# Nanobody mutations at an interface with orotidine 5'-phosphate decarboxylase

The target is orotidine 5'-phosphate decarboxylase from an Elusimicrobiota bacterium.

Target sequence: MKSRELIVALDLEGEEARGLVRRLGPAVDFYKVPPAATLNDPRLIGWLLARKKRVFLDCKWFDIPTQVRRSVEAAGRLGVTAVTLHAGAGRAVMSAALSARPRPLVWGVTVLTSFGSEDLREVGLRVLPSVQVLRLARLAQRAGLDGLVCSPQEVASLRRAGIRLPLVTPGIQFGGLVGADQKRTATPEKAWGAGANHLVVGRSILEAPDPAQVAREILELGRRGSRKAKG

Starting nanobody binder, numbered sequentially: QVQLVESGGGLVQAGGSLRLSCAASGFTFTIILGWWYRQAPGKEREWVAAILGANGDTWYADSVKGRFTISRDNAKNTVYLQMNSLKPEDTAVYYCNVLVRRNNYSLYWYWGQGTQVTVSA

Computed backbone of the complex, before any changes:
């Protein structure tokens, strides 16, 4: 099982999305689809699957146990590889998700990157975001989730704290920085070196003149680092 | 272990029809997608059609649109290819390919052994 993979965040719909997937060709076999795309473009996931692409459906479900189980079952029947739920929905919800048959991999989300201490306080939590992230990561691991979504900045601290789940990291920067949020990103090398398993890359690929070449370069960086790490 | 068996191939005159079947057997599993591919002598294997198990959505190669129909019977774990208005250029070994989700939640690809279709002029 590979420990380093690229997921392309397909924040596009319709023919624009399909055109990009065709341009990426065999360079990319794993795509993240946002929930809005499933409503606006209901054939997109099936289209990706028919071209033998893996799909990460990133819905970040937060609901009562029976509803999350039903959603996970539907995703499993559809054939997606992975889905997300909020670990903050609690152990009962995570257990219900994992009991779904059939099911994809179930990855947990801890604290949204948009949340600071004030956002947490407004929902009744007097805790720093970093502390809440670790608390939820531990809960997800104890519940038996298949992985966690986290920022690249959180990877090293989660590993030091004993989190062994596969880590899925958005916020990856490659190439130029025009308009990018530099304070909240990491390079592929740093994220993988810190212990990330799946890198989720959006604009650096979507907006590149040659998206397939960028994807191949990122994957090659993962292969080189993996060979050194095994040594 | 999942096994795939294609059947329904044979010799047919141009303009005729054949129906290929691909039956999957084994422990409990769910067919996620079914595909048909074909390979003519001296050529690379080419995609023909796909069907999504969940809702029956289909996709076709341009060379077969309007003439071929892919379908499935989830209760029988079988994928079909109805081939009408056959042409000599449809002559090939036809392969079934399926993506399944087994009861251990893993996704697996399986290929059949192929079935010969020969279309005489």
């Amino acid at each position: 099982m590979k420990s380093r993979e690229l997921i392309v965040a397909l924040d596009l719909e319709g023919e624009e999305a399909r055109g990009l997937v065709r341009r990426l060709g065999p360079a990319v076999d794993f795509y993240k689809v946002p929930p809005a795309a499933t409503l606006n473009d209901p054939r997109l996931i099936g289209w990706l699957l028919a071209r033998k692409k893996r799909v990460f459906l990133d819905c970040k479900w937060f609901d009562i146990p029976t509803q999350v189980r039903r959603s996970v079952e539907a995703a499993g029947r559809l054939g997606v590889t992975a889905v997300t739920l909020h670990a903050g929905a609690g152990r009962a919800v995570m257990s219900a998700a994992l009991s779904a048959r059939p099911r994809p991999l179930v990855w947990g989300v801890t604290v949204l990157t948009s949340f600071g201490s004030e956002d947490l306080r407004e929902v009744g939590l007097r805790v720093l975001p970093s502390v809440q992230v670790l608390r939820l990561a531990r809960l997800a691991q104890r519940a038996g989730l298949d992985g966690l979504v986290c920022s690249p900045q959180e990877v090293a601290s989660l590993r030091r704290a004993g989190i062994r789940l596969p880590l899925v990291t958005p916020g990856i920067q490659f190439g130029g920085l025009v308009g990018a949020d530099q304070k909240r990103t990491a390079t592929p090398e740093k994220a993988w070196g810190a212990g990330a398993n799946h890198l989720v890359v959006g604009r650096s690929i979507l907006e590149a003149p040659d998206p397939a070449q960028v994807a191949r370069e990122i994957l090659e960086l993962g292969r080189r680092g993996s060979r050194k790490a095994k040594g | 272990q999942v096994q795939l068996v294609e059947s329904g191939g044979g010799l047919v005159q141009a303009g005729g029809s054949l129906r290929l079947s691909c039956a999957a057997s084994g422990f409990t599993f769910t067919i996620i997608l079914g595909w048909w591919y074909r390979q003519a002598p001296g050529k690379e294997r080419e995609w023909v059609a796909a069907i999504l198990g969940a809702n029956g959505d289909t996709w076709y190669a341009d060379s077969v649109k309007g003439r071929f129909t892919i379908s499935r019977d989830n209760a029988k774990n079988t994928v079909y290819l109805q081939m009408n208005s056959l042409k000599p250029e449809d002559t090939a070994v036809y392969y079934c390919n399926v993506l399944v989700r087994r009861n251990n939640y893993s996704l697996y690809w399986y290929w059949g052994q192929g079935t010969q279709v020969t279309v005489s002029a």

All structures and binding outcomes described here are computational predictions rather than measurements.

## Target Lys52

The first candidate mutates binder tryptophan 109 to glutamate. In the starting design, the initial reference, this CDR3 residue packs against target Lys52. The variant is predicted to bind far more strongly. Glu109 forms a salt bridge with Lys52, and this charge pairing apparently outweighs the loss of a few other contacts, including binder Tyr37's hydrogen bond to the same lysine. The candidate becomes the reference.

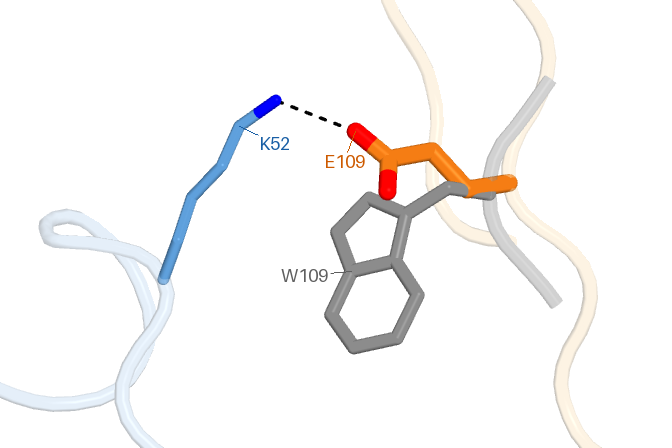
Tryptophan 109 to glutamate beside target Lys52, with the old side chain gray, the new one orange and the target blue. In every panel, a dashed line is a polar contact in that particular model; only those that persist from model to model count as bonds in the text.

## Target Arg43, Leu49 and Ala50

The next candidate changes binder aspartate 57 to asparagine, at a CDR2 position that packs against target Arg43 and forms a salt bridge with it. Engineered into the reference, the mutation loosens predicted binding and is not kept. Asn57 only grazes Arg43. Since the two side chains have nearly the same shape, the missing charge is the likely cause.

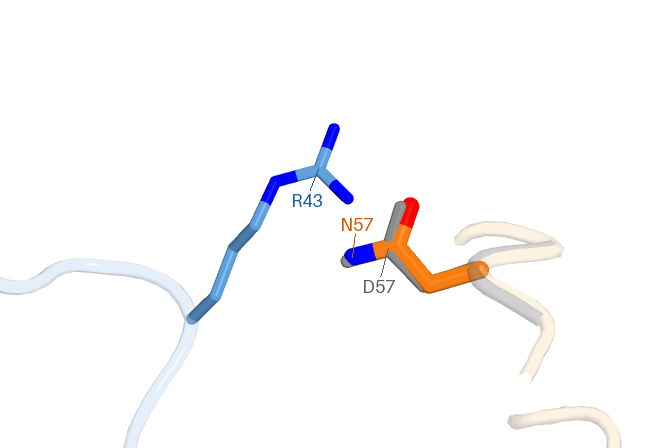
Aspartate 57 to asparagine, with target Arg43.

In CDR1, mutating binder leucine 33 to glutamine replaces a side chain that rests on target Leu49 and Ala50. The prediction classes this mutation as strongly affinity-reducing, and it is discarded. No reliable pose emerges, so Gln33's contacts cannot be described. A polar amide is plausibly a poor partner for these nonpolar helix residues.

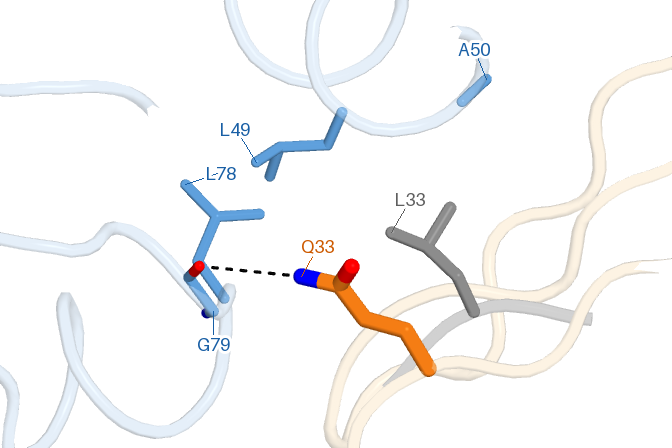
Leucine 33 to glutamine, with target Leu49, Ala50, Leu78 and Gly79.

Another candidate takes binder aspartate 57 to serine, again altering the salt-bridge partner of target Arg43. Its predicted effect is to reduce binding, and Asp57 stays. Ser57 hardly reaches the arginine, and binder Leu33 loses contact with target Ala50, although binder Tyr105 gains contacts with target Arg101. As with asparagine, a neutral polar group seems unable to replace the carboxylate.

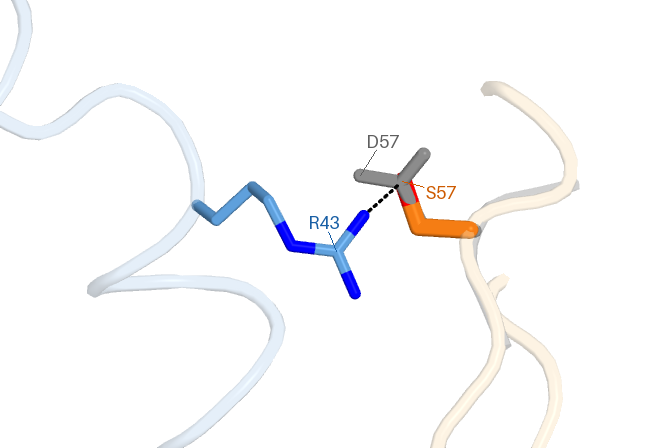
Aspartate 57 to serine, with target Arg43.

Two CDR1 mutations are then combined, isoleucine 32 to serine and leucine 33 to phenylalanine. In the reference, Ile32 brushes target residues Gly76 to Gly79, while Leu33 lies against target Leu49 and Ala50. The variant is expected to bind less strongly and is set aside. Ser32 just skims target Arg77, and Phe33 keeps both of the leucine's partners. Lost nonpolar surface at 32 or an awkward ring at 33 could be responsible, but the two cannot be separated.

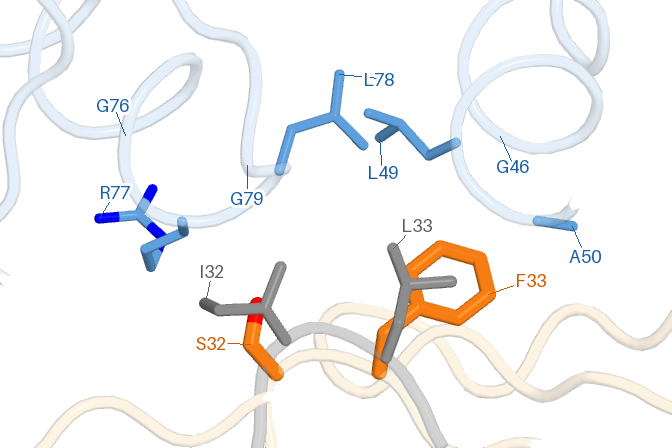
Isoleucine 32 to serine and leucine 33 to phenylalanine, with target Gly46, Leu49, Ala50 and Gly76 to Gly79.

## The target loop around Arg103 and the helix around Ala50

In CDR3, the mutation of binder asparagine 104 to proline alters a residue that leans on target Arg101. It preserves predicted binding, and the reference is unchanged. Pro104 keeps that contact and adds a backbone hydrogen bond with target Arg103, while binder Tyr105 also engages target Arg101. These added contacts do not explain the lack of improvement.

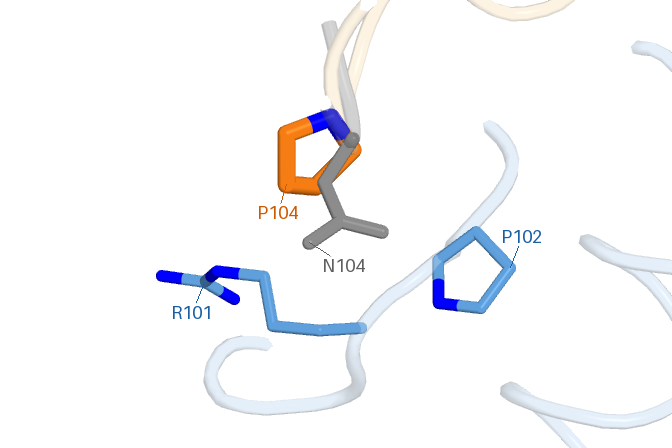
Asparagine 104 to proline, with target Arg101 and Pro102.

The following candidate pairs leucine 33 to isoleucine with tryptophan 59 to phenylalanine. Binder Leu33 touches target Leu49 and Ala50, and binder Trp59 covers target Arg43, Gly46, Trp47 and Ala50. The pair is computed to be affinity-neutral and is not adopted. Phe59 retains all four partners, whereas Ile33 holds only Leu49, and nearby contacts are both gained and lost. Conserved nonpolar character may explain the tolerance, although opposing effects could also cancel.

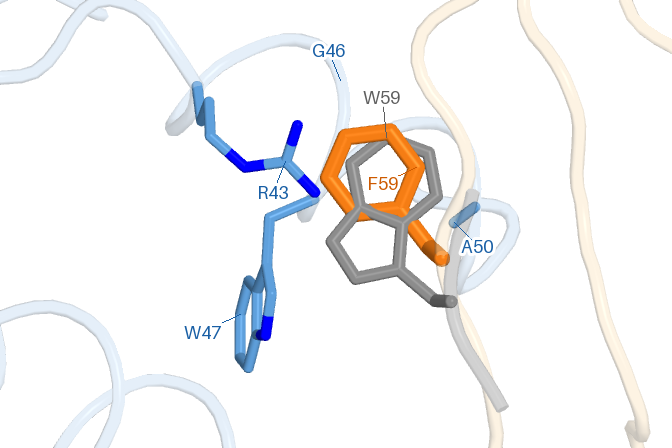
Tryptophan 59 to phenylalanine, with target Arg43, Gly46, Trp47 and Ala50.

A further pair is tryptophan 35 to glutamate and aspartate 57 to tryptophan. Binder Trp35 hydrogen-bonds to the backbone of target Ala50 and packs on Ala50 and Lys52, while Asp57 pairs with target Arg43. Together the mutations greatly reduce predicted binding, and neither is kept. Glu35 forms a salt bridge with Lys52, and Trp57 lies against target Pro42 and Arg43 without any charge pairing. Binder Trp59 loses target Trp47 and Ala50, and binder Leu33 loses Leu49. The new salt bridge apparently cannot repay the lost one and the disturbed helix packing, though neither mutation can be blamed alone.

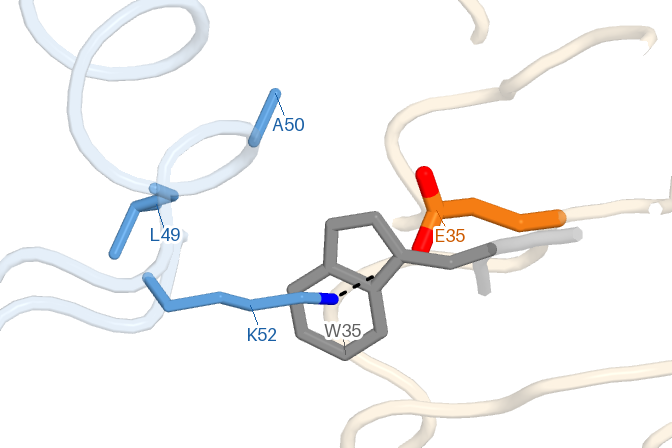
Tryptophan 35 to glutamate, with target Leu49, Ala50 and Lys52.

Back in CDR3, a candidate mutates binder tyrosine 105 to proline. The tyrosine has no stable target contact in the reference. The variant is predicted to bind more strongly and becomes the reference. Pro105 packs against target Arg103, Pro104 and Leu105. Binder Arg101 regains a hydrogen bond to the backbone of target Val80, and binder Asn104 picks up contacts with target Pro102 and Arg103. Proline restricts the backbone, so it may hold CDR3 in a shape that suits this surface.

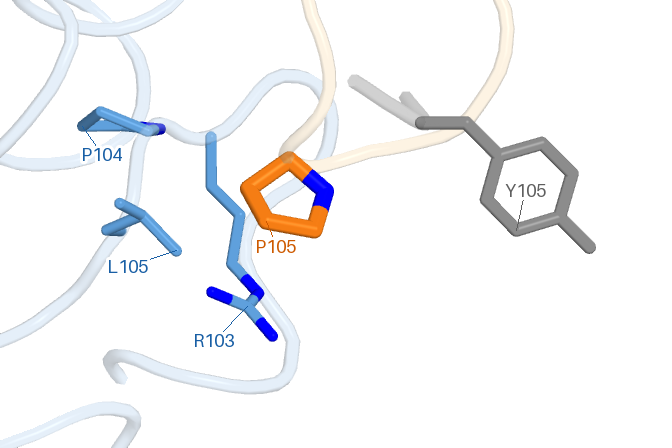
Tyrosine 105 to proline, with the old binder laid onto the new pose beside target Arg103, Pro104 and Leu105.

The next candidate combines leucine 33 to isoleucine with serine 106 to glycine. Binder Leu33 sits on target Leu49 and Ala50, whereas Ser106 makes no lasting contact. Introduced into the reference, the pair tightens predicted binding, and both mutations are carried forward. Ile33 touches the same two residues and Gly106 remains unengaged, so the contacts do not explain the gain. Glycine might ease the turn after binder Pro105, or isoleucine might fit better, but neither is tested alone.

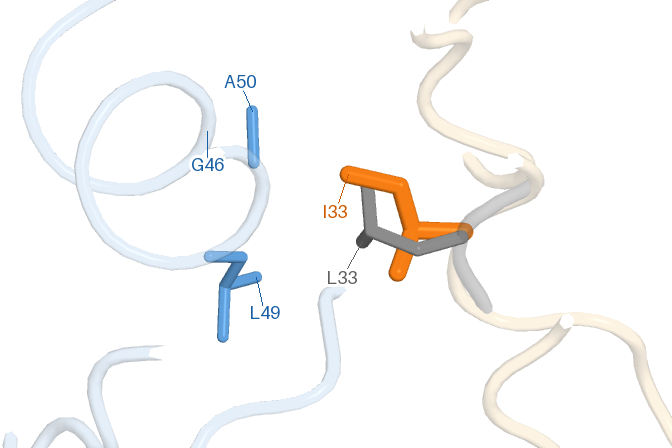
Leucine 33 to isoleucine, with target Gly46, Leu49 and Ala50.

## Target Lys52 and its neighbors

Mutating binder asparagine 97 to tyrosine replaces a CDR3 side chain that hydrogen-bonds to target Lys52. The mutation is modelled as affinity-reducing and is dropped. Tyr97 packs against the lysine, binder Tyr37 switches from packing to hydrogen bonding with it, and the salt bridge from binder Glu109 disappears. The bulky ring probably crowds Lys52 away from its charged partner.

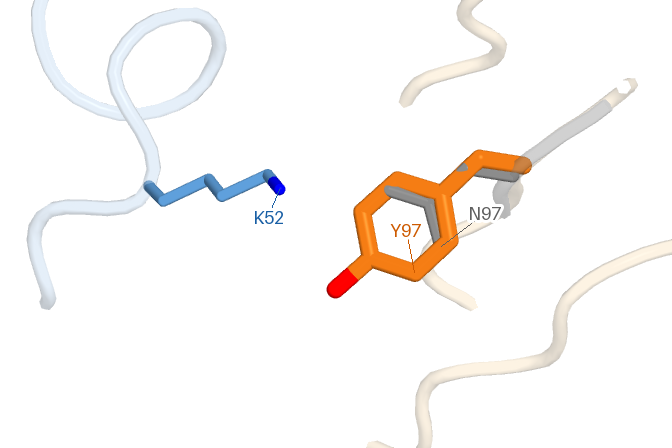
Asparagine 97 to tyrosine, with target Lys52.

In CDR1, isoleucine 33 to alanine shortens the binder side chain lying on target Leu49 and Ala50. The expected effect is a large reduction in binding, so Ile33 remains. Ala33 makes no sustained contact, and binder Ile32 loses target Gly79. Taken with the glutamine result, this suggests that the position needs both nonpolar character and enough size to reach the helix.

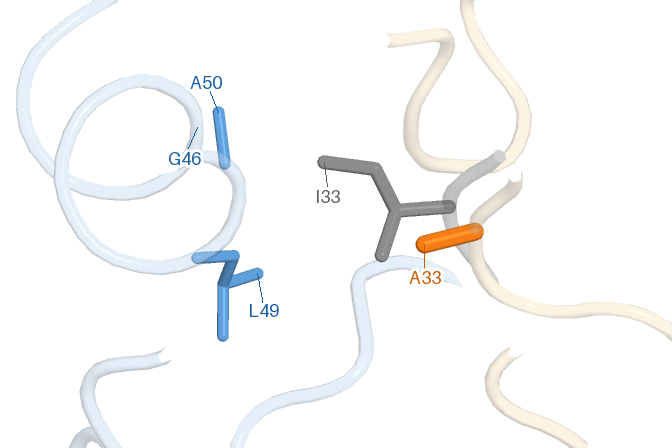
Isoleucine 33 to alanine, with target Gly46, Leu49 and Ala50.

## The target helix face and adjoining loops

Another candidate changes binder asparagine 104 to glutamate. In the model of the current reference, the asparagine only lightly touches target Arg103. The variant is predicted to bind about as strongly as the reference, which stands. Glu104 likewise just brushes Arg103 and forms no salt bridge. Together with the proline result, this suggests that the side chain here contributes little, even with target arginines nearby.

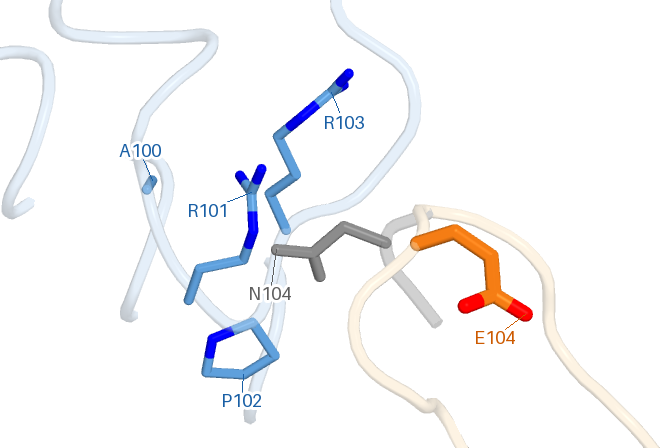
Asparagine 104 to glutamate, with target Ala100, Arg101, Pro102 and Arg103.

The mutation of binder tryptophan 35 to valine replaces the indole that hydrogen-bonds to target Ala50's backbone and packs against Ala50 and Lys52. It loosens predicted binding and is not retained. Val35 scarcely reaches Ala50, and binder Trp59 also loses that residue. Binder Trp47 and binder Ala50 gain contacts with it, but these seem not to replace the indole's broad surface and well-placed donor.

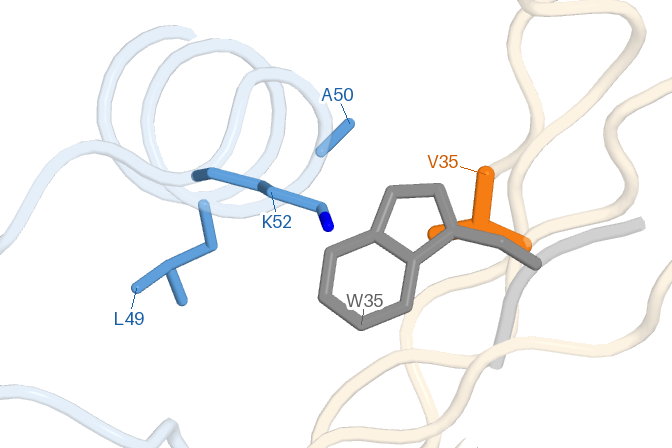
Tryptophan 35 to valine, with target Leu49, Ala50 and Lys52.

In CDR3, a candidate takes binder arginine 101 to glutamine. The arginine hydrogen-bonds to the backbones of target Gly76, Val80 and Arg103, and packs against Gly76, Pro102, Arg103 and Pro104. The prediction marks the mutation as sharply affinity-reducing, and the arginine stays. Gln101 keeps only the Pro102 packing and the Arg103 hydrogen bond, and the contacts of binder residues 32, 33, 35 and 57 shift. Glutamine probably lacks the reach and the multiple donors needed to span both target segments.

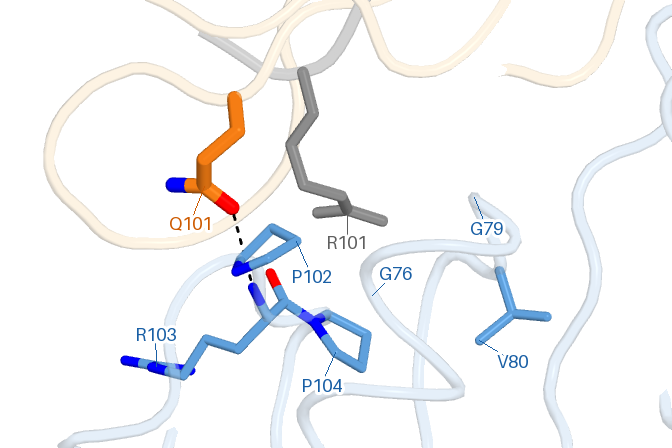
Arginine 101 to glutamine, with target Gly76, Gly79, Val80, Pro102, Arg103 and Pro104.

## What the predictions favor

The best design carries leucine 33 to isoleucine, tyrosine 105 to proline, serine 106 to glycine and tryptophan 109 to glutamate. Its interface is modelled with confidence, and it is predicted to bind far more strongly than the starting nanobody.

Final sequence: QVQLVESGGGLVQAGGSLRLSCAASGFTFTIIIGWWYRQAPGKEREWVAAILGANGDTWYADSVKGRFTISRDNAKNTVYLQMNSLKPEDTAVYYCNVLVRRNNPGLYEYWGQGTQVTVSA

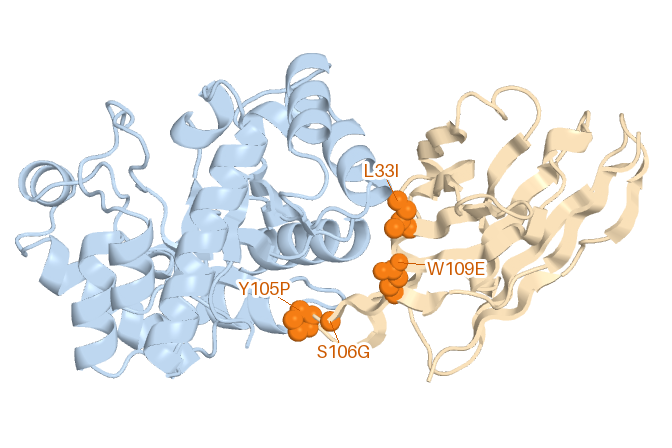
The whole final complex, with the target pale blue, the binder pale orange and side chains that differ from the start as orange spheres.

The predictions favor acidic partners for two basic target residues: binder Glu109 for Lys52, supported by a compact polar Asn97, and binder Asp57 for Arg43. On the target helix, they favor a sizeable aliphatic side chain at binder position 33, tryptophan at 35 and an aromatic ring at 59. In CDR3, they favor Arg101 reaching the backbones of target Gly76, Val80 and Arg103, and Pro105 lying against target residues 103 to 105. Gly106 is supported only in combination with Ile33, while binder position 104 tolerates quite different side chains.

The predictions argue against neutralizing binder position 57, making 33 small or polar, shortening 35 or 101, and placing a bulky ring at 97, where it appears to cost the salt bridge to target Lys52.